# Nanobody substitutions against a PilZ domain protein

The target is a PilZ domain-containing protein from Bacillaceae: MADERRIEPFRYSFNEPLPGFYNKKLSPNISGPLQVKDISLNGLRFSCDENPDLSMKDEVLLSFIYHKETYSAEGRIIWISSDNRTMTCGVNVFMFPESLRNEIYRLGESLNKNKNFI

The starting nanobody, numbered sequentially along its chain, is: QVQLQESGGGLVQAGGSLRLSCAASGSNYRFLHTGWYRQAPGKEREQVAGIFPNGNTYYADSVKGRFTISRDNDTVYLQMNSLKPEDTAVYYCAAIVVDISGRYSASRYWGQGTQVTVSS

Structure prediction before any mutation:
Amino acid sequence: MADERRIEPFRYSFNEPLPGFYNKKLSPNISGPLQVKDISLNGLRFSCDENPDLSMKDEVLLSFIYHKETYSAEGRIIWISSDNRTMTCGVNVFMFPESLRNEIYRLGESLNKNKNFI
Amino acid sequence: QVQLQESGGGLVQAGGSLRLSCAASGSNYRFLHTGWYRQAPGKEREQVAGIFPNGNTYYADSVKGRFTISRDNDTVYLQMNSLKPEDTAVYYCAAIVVDISGRYSASRYWGQGTQVTVSS
Repeated sequence: MADERRIEPFRYSFNEPLPGFYNKKLSPNISGPLQVKDISLNGLRFSCDENPDLSMKDEVLLSFIYHKETYSAEGRIIWISSDNRTMTCGVNVFMFPESLRNEIYRLGESLNKNKNFI
Repeated sequence: QVQLQESGGGLVQAGGSLRLSCAASGSNYRFLHTGWYRQAPGKEREQVAGIFPNGNTYYADSVKGRFTISRDNDTVYLQMNSLKPEDTAVYYCAAIVVDISGRYSASRYWGQGTQVTVSS
């Protein structure tokens, strides 16, 4: 059971960020384009234009394109980092579709093959 | 490029119904979000409803229970029931799309709008 943490805590950083879109679950007019920077089995990190109406603990609906396919996810913002024009959000994703989870596992295997210690 | 064309607007009596359509044309695109917006004369454009690719939807409070957004292939619909004079506006569809033929980029496209007029 402790070994699950050695398997799960990777993040795959995309060389070309994935285009996507968010909206707040409880205030759906609060929305905008995003770029997915990295992904893990438990969540993702995205960047977007500064939006003061996005806050910690907000639940968001997300869509993004990977390998010409559209994926959707729902999660909660667990941290925000802002500079003047751009904000970056970390999201704990409640559930990924199985096809996307399989791709995340595959990406994680590719990352481990490129590291000095596995 | 992606083109959006609204249809289905018109004049209707209060309490009546209309069904708006937003047909998308183009190739090598994926839609991330499609929404309906409206603008009455002298007012700001407001979001009415939206749909994600997985079928999740949302609505403005002013139309909840009366309007339904749906998607069938490349067409997004807005079923508007129990219409009120306050619903009179130009209705626009808009979509966030990604061009998948080259470098992936996201863009917002707007239709030209369709007039909805609800008489008392």

All structures and effects on binding here come from computational prediction, so they are plausible estimates and not measurements.

1. Binder L32 in CDR1 rests against target G20, F21, F64 and I65, and F52 in CDR2 meets target F21 and N23. What does L32F/F52Y do? Predicted affinity decreases sharply, and the variant has no reliable placement. A bulkier ring at 32 or an added hydroxyl at 52 may crowd the interface. The starting design remains the parent, the best design so far, which is kept until a step improves on it.

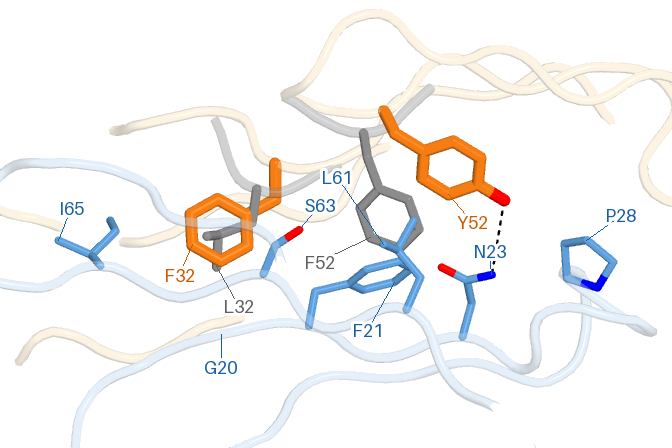
L32F/F52Y near target G20, F21, N23 and I65, with old side chains in gray, new ones in orange and target residues in blue. Each close-up shows one of several predicted models, with close polar atoms joined by dashes; only those that persist from model to model count as bonds in the text.

2. Binder Y59 makes no lasting target contact, while I100 in CDR3 leans on target K68. How does Y59L/I100T fare? It is expected to be a weaker binder. Neither new residue holds a contact. Threonine, smaller and more polar, probably covers the lysine's hydrocarbon stem poorly, though Y59L could also contribute.

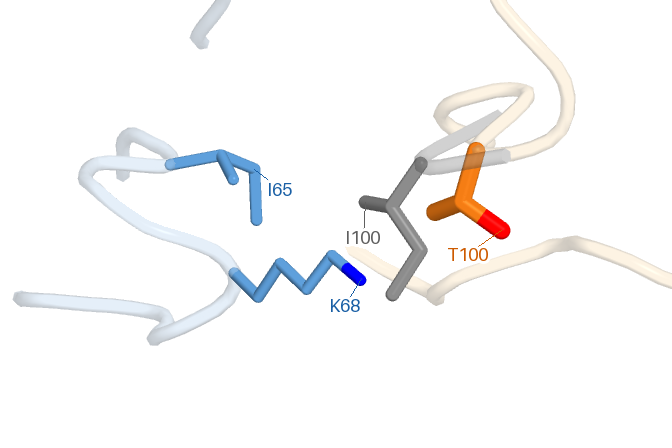
I100T beside target I65 and K68.

3. Binder Y104 in CDR3 lies against target P19, I65 and K68 and hydrogen-bonds to the K68 backbone, while L32 sits by target G20 and F21. What follows from L32W/Y104Q? Predicted affinity decreases greatly, with no trustworthy pose. Tryptophan may be too large for the leucine's site, and glutamine gives up a broad packing surface.

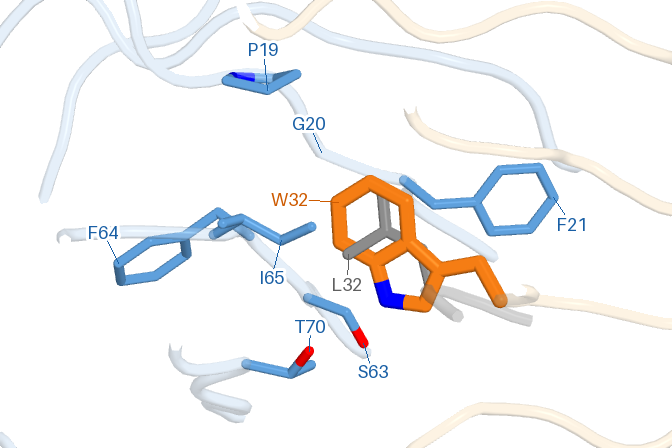
L32W among target G20, F21, F64 and I65.

4. In CDR3, binder I96 touches target F21, and R108 has no persistent partner. What is the effect of I96R/R108Y? This variant is expected to be a much weaker binder, and its position is uncertain. A long, charged side chain plausibly suits the nonpolar F21 ring badly, although R108Y is not tested separately.

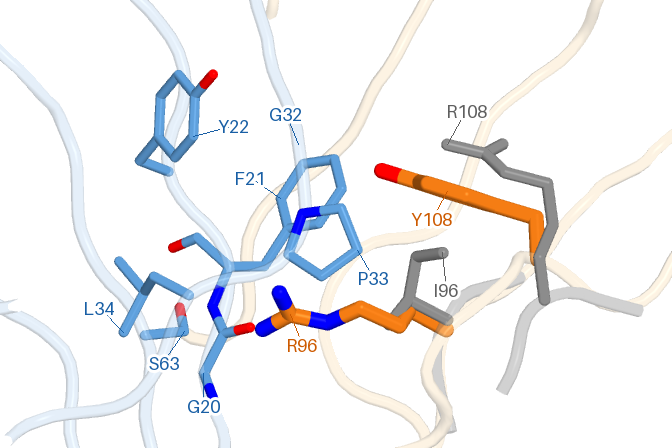
I96R/R108Y, superimposed on the parent's pose, near target F21, Y22 and P33.

5. Binder Y59 stands clear of the target, and I100 contacts target K68. What happens with Y59D/I100P? Predicted affinity decreases steeply, and no dependable pose emerges. Proline might distort CDR3, or losing the tyrosine might unsettle the nanobody's own fold.

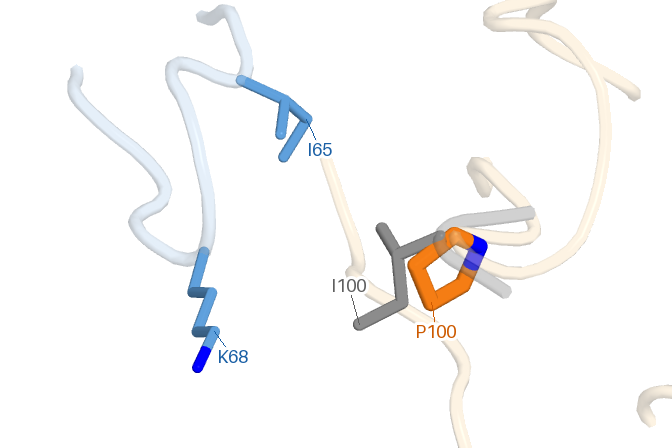
I100P with target I65 and K68.

6. Binder I96 and I100 meet target F21 and K68, respectively. How does I96L/I100L compare with the parent? Predicted affinity is essentially unchanged, so the parent stays. Both contacts survive, L96 also reaches target P33, and binder L32 picks up target P19. These positions seem to accept a similar aliphatic side chain without profiting from it.

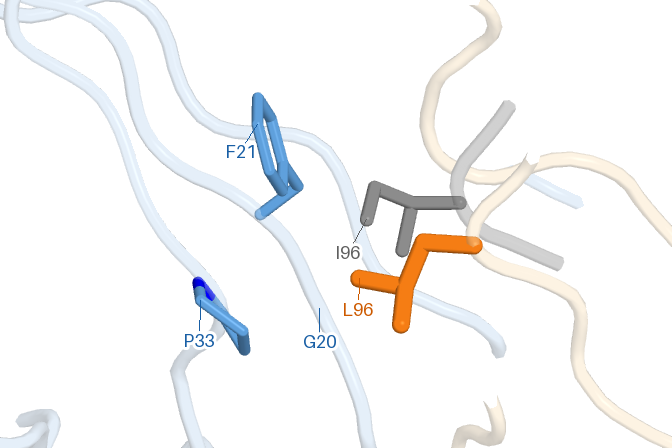
I96L near target G20, F21 and P33.

7. In CDR2, binder P53 sits against target S63 and T70, and Y58 touches target P28. What comes of P53V/Y58F? The result is expected to be a weaker binder, with a pose too uncertain to read. Proline's rigidity may help shape the loop, but the lost hydroxyl at 58 could matter too.

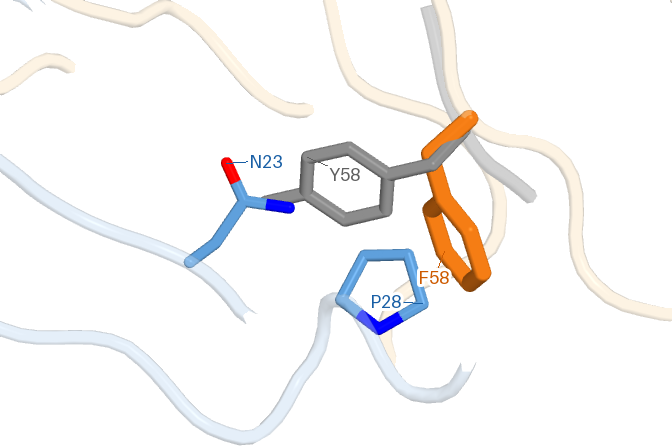
Y58F beside target N23 and P28.

8. Binder V98 contacts target P19 and I65, as does Y104, which also bonds to the target K68 backbone. What does V98I/Y104F bring? Predicted affinity decreases by a wide margin, and the variant cannot be placed reliably. Phenylalanine lacks the hydroxyl for that bond, and isoleucine may crowd its neighbors, so even conservative substitutions can be costly together.

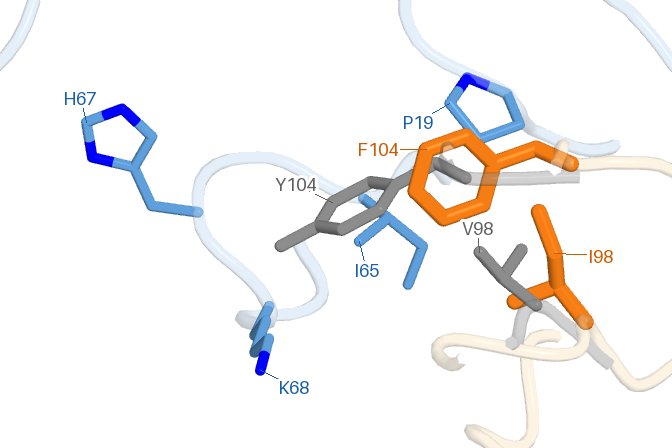
V98I/Y104F near target P19, I65 and K68.

9. Binder H33 and F52 both touch target F21, and F52 also meets target N23. How does H33W/F52T turn out? It is expected to be a far weaker binder and lacks a credible pose. Enlarging one ring while removing the other probably spoils the fit around F21.

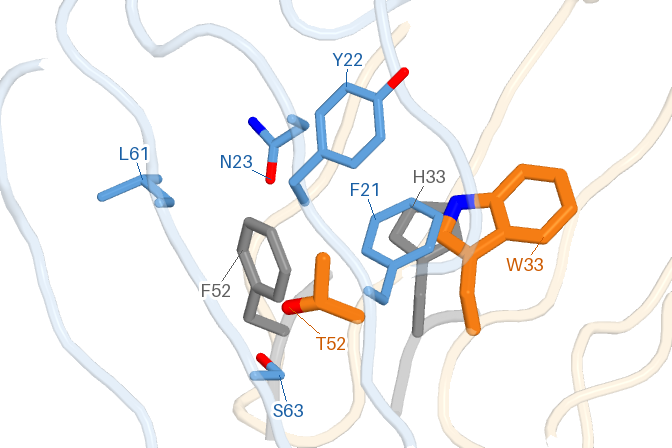
H33W/F52T around target F21, N23 and L61.

10. Binder F52 covers target F21 and N23, next to P53 on target S63 and T70. What is the effect of F52Y/P53L? Predicted affinity decreases heavily, leaving no interpretable pose. F52Y also appears in step 1, which hints that the hydroxyl fits poorly, but replacing the proline is an equally plausible cause.

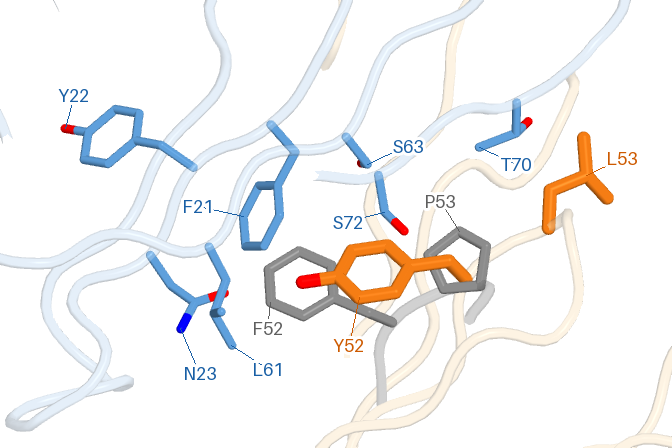
F52Y/P53L near target F21, N23, S63 and T70.

11. Binder N56 in CDR2 only grazes target L61, and A106 in CDR3 hardly reaches target P19. What does N56I/A106I do? Predicted affinity increases greatly, and this variant becomes the parent. I56 packs against target L61, and I106 against target P19 and G20. Binder R30 gains target T70, F52 gains target L62, and the L32 backbone bonds to target S63. The isoleucines likely fill gaps beside nonpolar surface, though their separate shares are unknown.

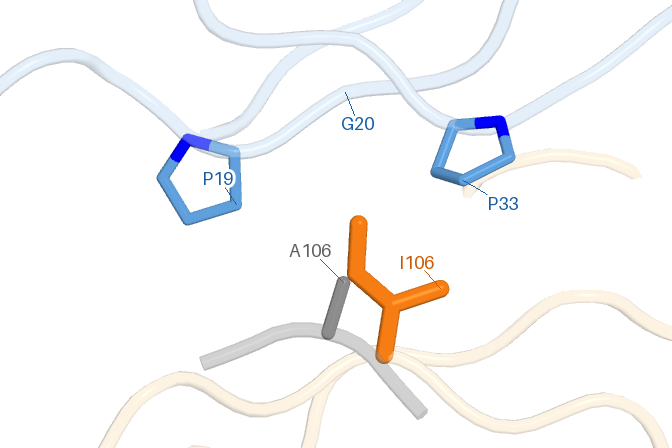
A106I near target P19, G20 and P33.

12. Binder N54 in CDR2 now just brushes target S72, and I96 rests on target F21. How does N54D/I96V fare? It is expected to be a stronger binder and is carried forward. D54 hydrogen-bonds to target S72 through both backbone and side chain and touches target P97, while V96 keeps F21. The carboxylate, a good acceptor for serine's hydroxyl and backbone NH, is the likelier cause, but it is not isolated.

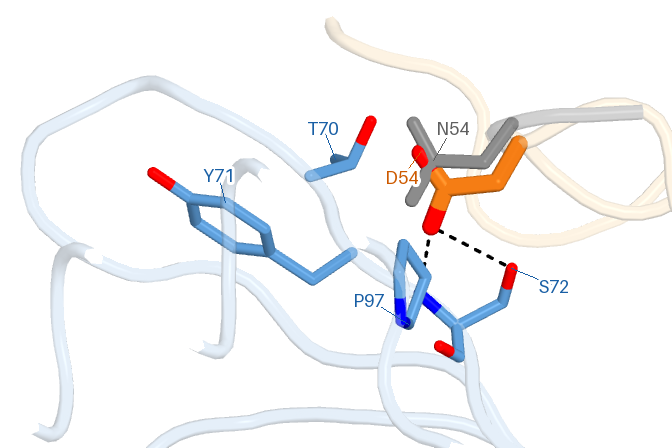
N54D beside target T70, Y71, S72 and P97.

13. In CDR1, binder F31 skims target T70, and H33 lies against target F21. What follows from F31S/H33Y? Predicted affinity decreases. The contacts at 31 and 33 are much as before, but binder F52 loses target F21, and Y58 loses target L61 and its bond to target N23. The tyrosine may nudge its neighbors, or F31 may have supported the loop.

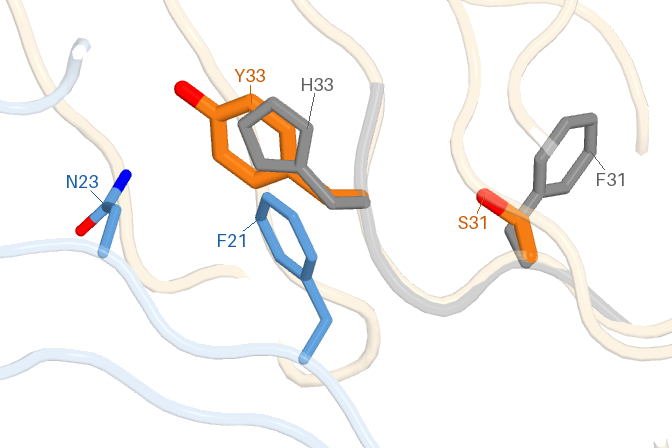
F31S/H33Y with target F21 and N23.

14. Binder R30 touches target I65 and T70 and bonds to the target K68 backbone, while D54 bonds to target S72. What happens with R30V/D54L? A weaker binder is expected. V30 keeps I65 and T70, and L54 keeps target P97, but the hydrogen bonds at both positions vanish. Binder R108 gains target F21 as Y104 loses target P19. Nonpolar packing apparently cannot replace the polar links.

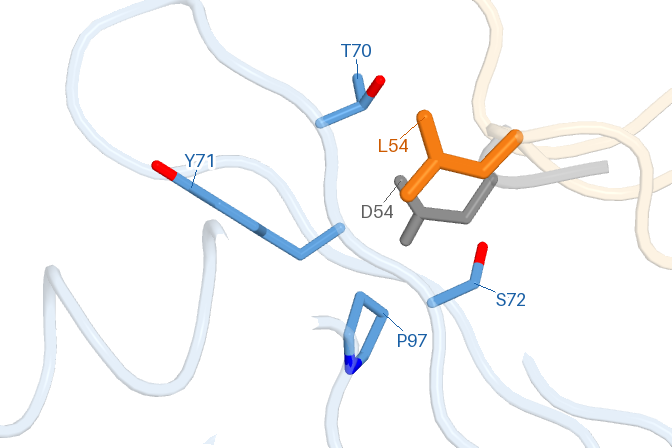
D54L near target T70, S72 and P97.

15. Binder Y58 bonds to target N23 and lies against target P28 and L61, while V98 touches target I65. What comes of Y58W/V98F? Predicted affinity decreases. W58 keeps P28 and bonds to the target K25 backbone but gives up N23 and L61. F98 adds target P19, and binder L32 gains I65, while Y104 loses both. The larger rings seem to displace existing contacts.

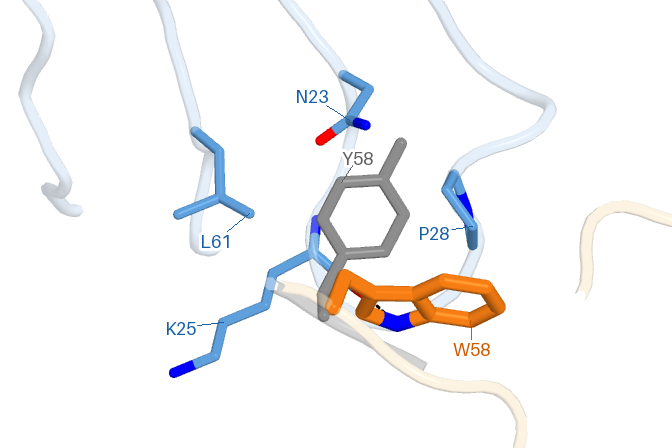
Y58W among target N23, K25, P28 and L61.

16. Binder L32 contacts target G20, F21, S63 and F64, and D54 bonds to target S72. What does L32Y/D54N do? This pair is expected to make a much weaker binder, with no convincing pose. Earlier parents dock with N54, while every variant with an aromatic at 32 loses its pose, so suspicion falls mainly on the tyrosine's bulk.

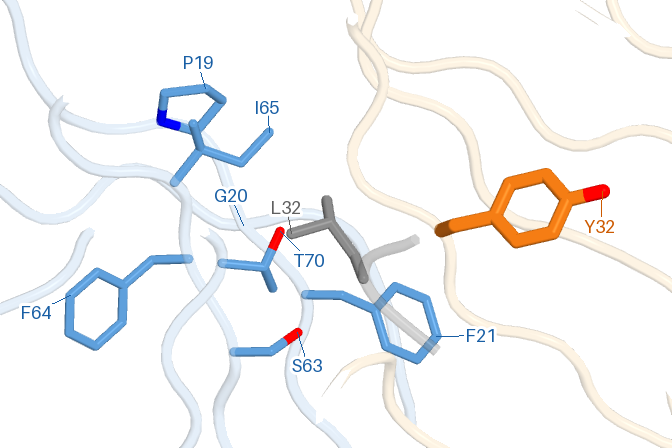
L32Y near target G20, F21, S63 and F64.

17. Binder P53 meets target S63 and T70, and I56 packs against target L61, S72 and A73. How does P53Q/I56T compare? Predicted affinity decreases sharply. Q53 scarcely reaches T70, and T56 instead touches target P97 and bonds to the target E98 backbone. Binder L32 and H33 lose target F21, and R30 loses T70. Making this nonpolar part of CDR2 polar appears to shift the whole binder.

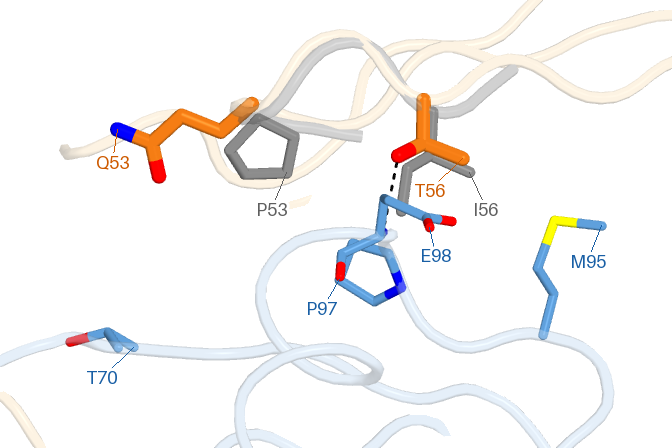
P53Q/I56T near target T70, P97 and E98, with the parent superimposed on the variant's pose.

18. Binder H33 touches target F21, and Y58 contacts target N23, P28 and L61. What is the effect of H33F/Y58N? Predicted affinity increases, and the variant replaces the parent. F33 spans target F21 and N23. N58 gives up N23 but bonds to the target K25 backbone and packs against K25, P28 and L61, while binder Y104 loses target P19. The compact amide may reach K25 without leaving L61, as tryptophan does, and may make room for F33. Neither substitution is tested alone.

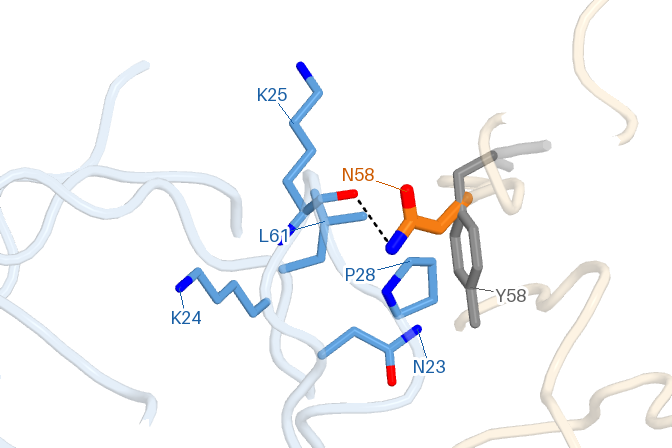
Y58N among target N23, K25, P28 and L61.

The best design carries H33F/N54D/N56I/Y58N/I96V/A106I, has a confidently modelled interface and is expected to be a much stronger binder than the start: QVQLQESGGGLVQAGGSLRLSCAASGSNYRFLFTGWYRQAPGKEREQVAGIFPDGITNYADSVKGRFTISRDNDTVYLQMNSLKPEDTAVYYCAAVVVDISGRYSISRYWGQGTQVTVSS

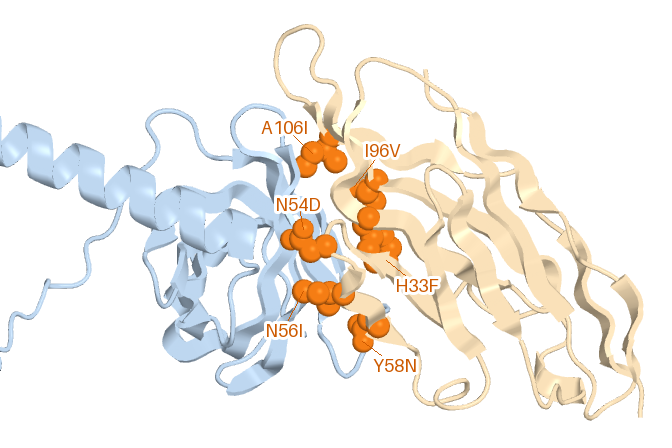
The final complex, with the target in pale blue, the binder in pale orange and side chains that differ from the start as orange spheres.

The predictions favor closely fitted nonpolar side chains across the target's strands. On the binder, that means leucine at 32 against target G20, S63 and F64, phenylalanine at 33 and valine at 96 against target F21, and phenylalanine at 52 over target N23 and L61 to S63. Isoleucines at 56 and 106, covering target L61 and P19, together bring the largest predicted gain. Binder P53 is best kept against target S63 and T70, as are V98 and Y104 against target I65, with isoleucine or leucine at 100 beside target K68.

Around this core, the predictions favor hydrogen bonds from binder R30 to the target K68 backbone, D54 to target S72, and N58 to the target K25 backbone. They disfavor aromatics at 32, tryptophan at 33 or 58, arginine at 96, threonine at 56 and replacement of F52, P53 or Y104. Because every step pairs substitutions, each single-position preference remains an inference.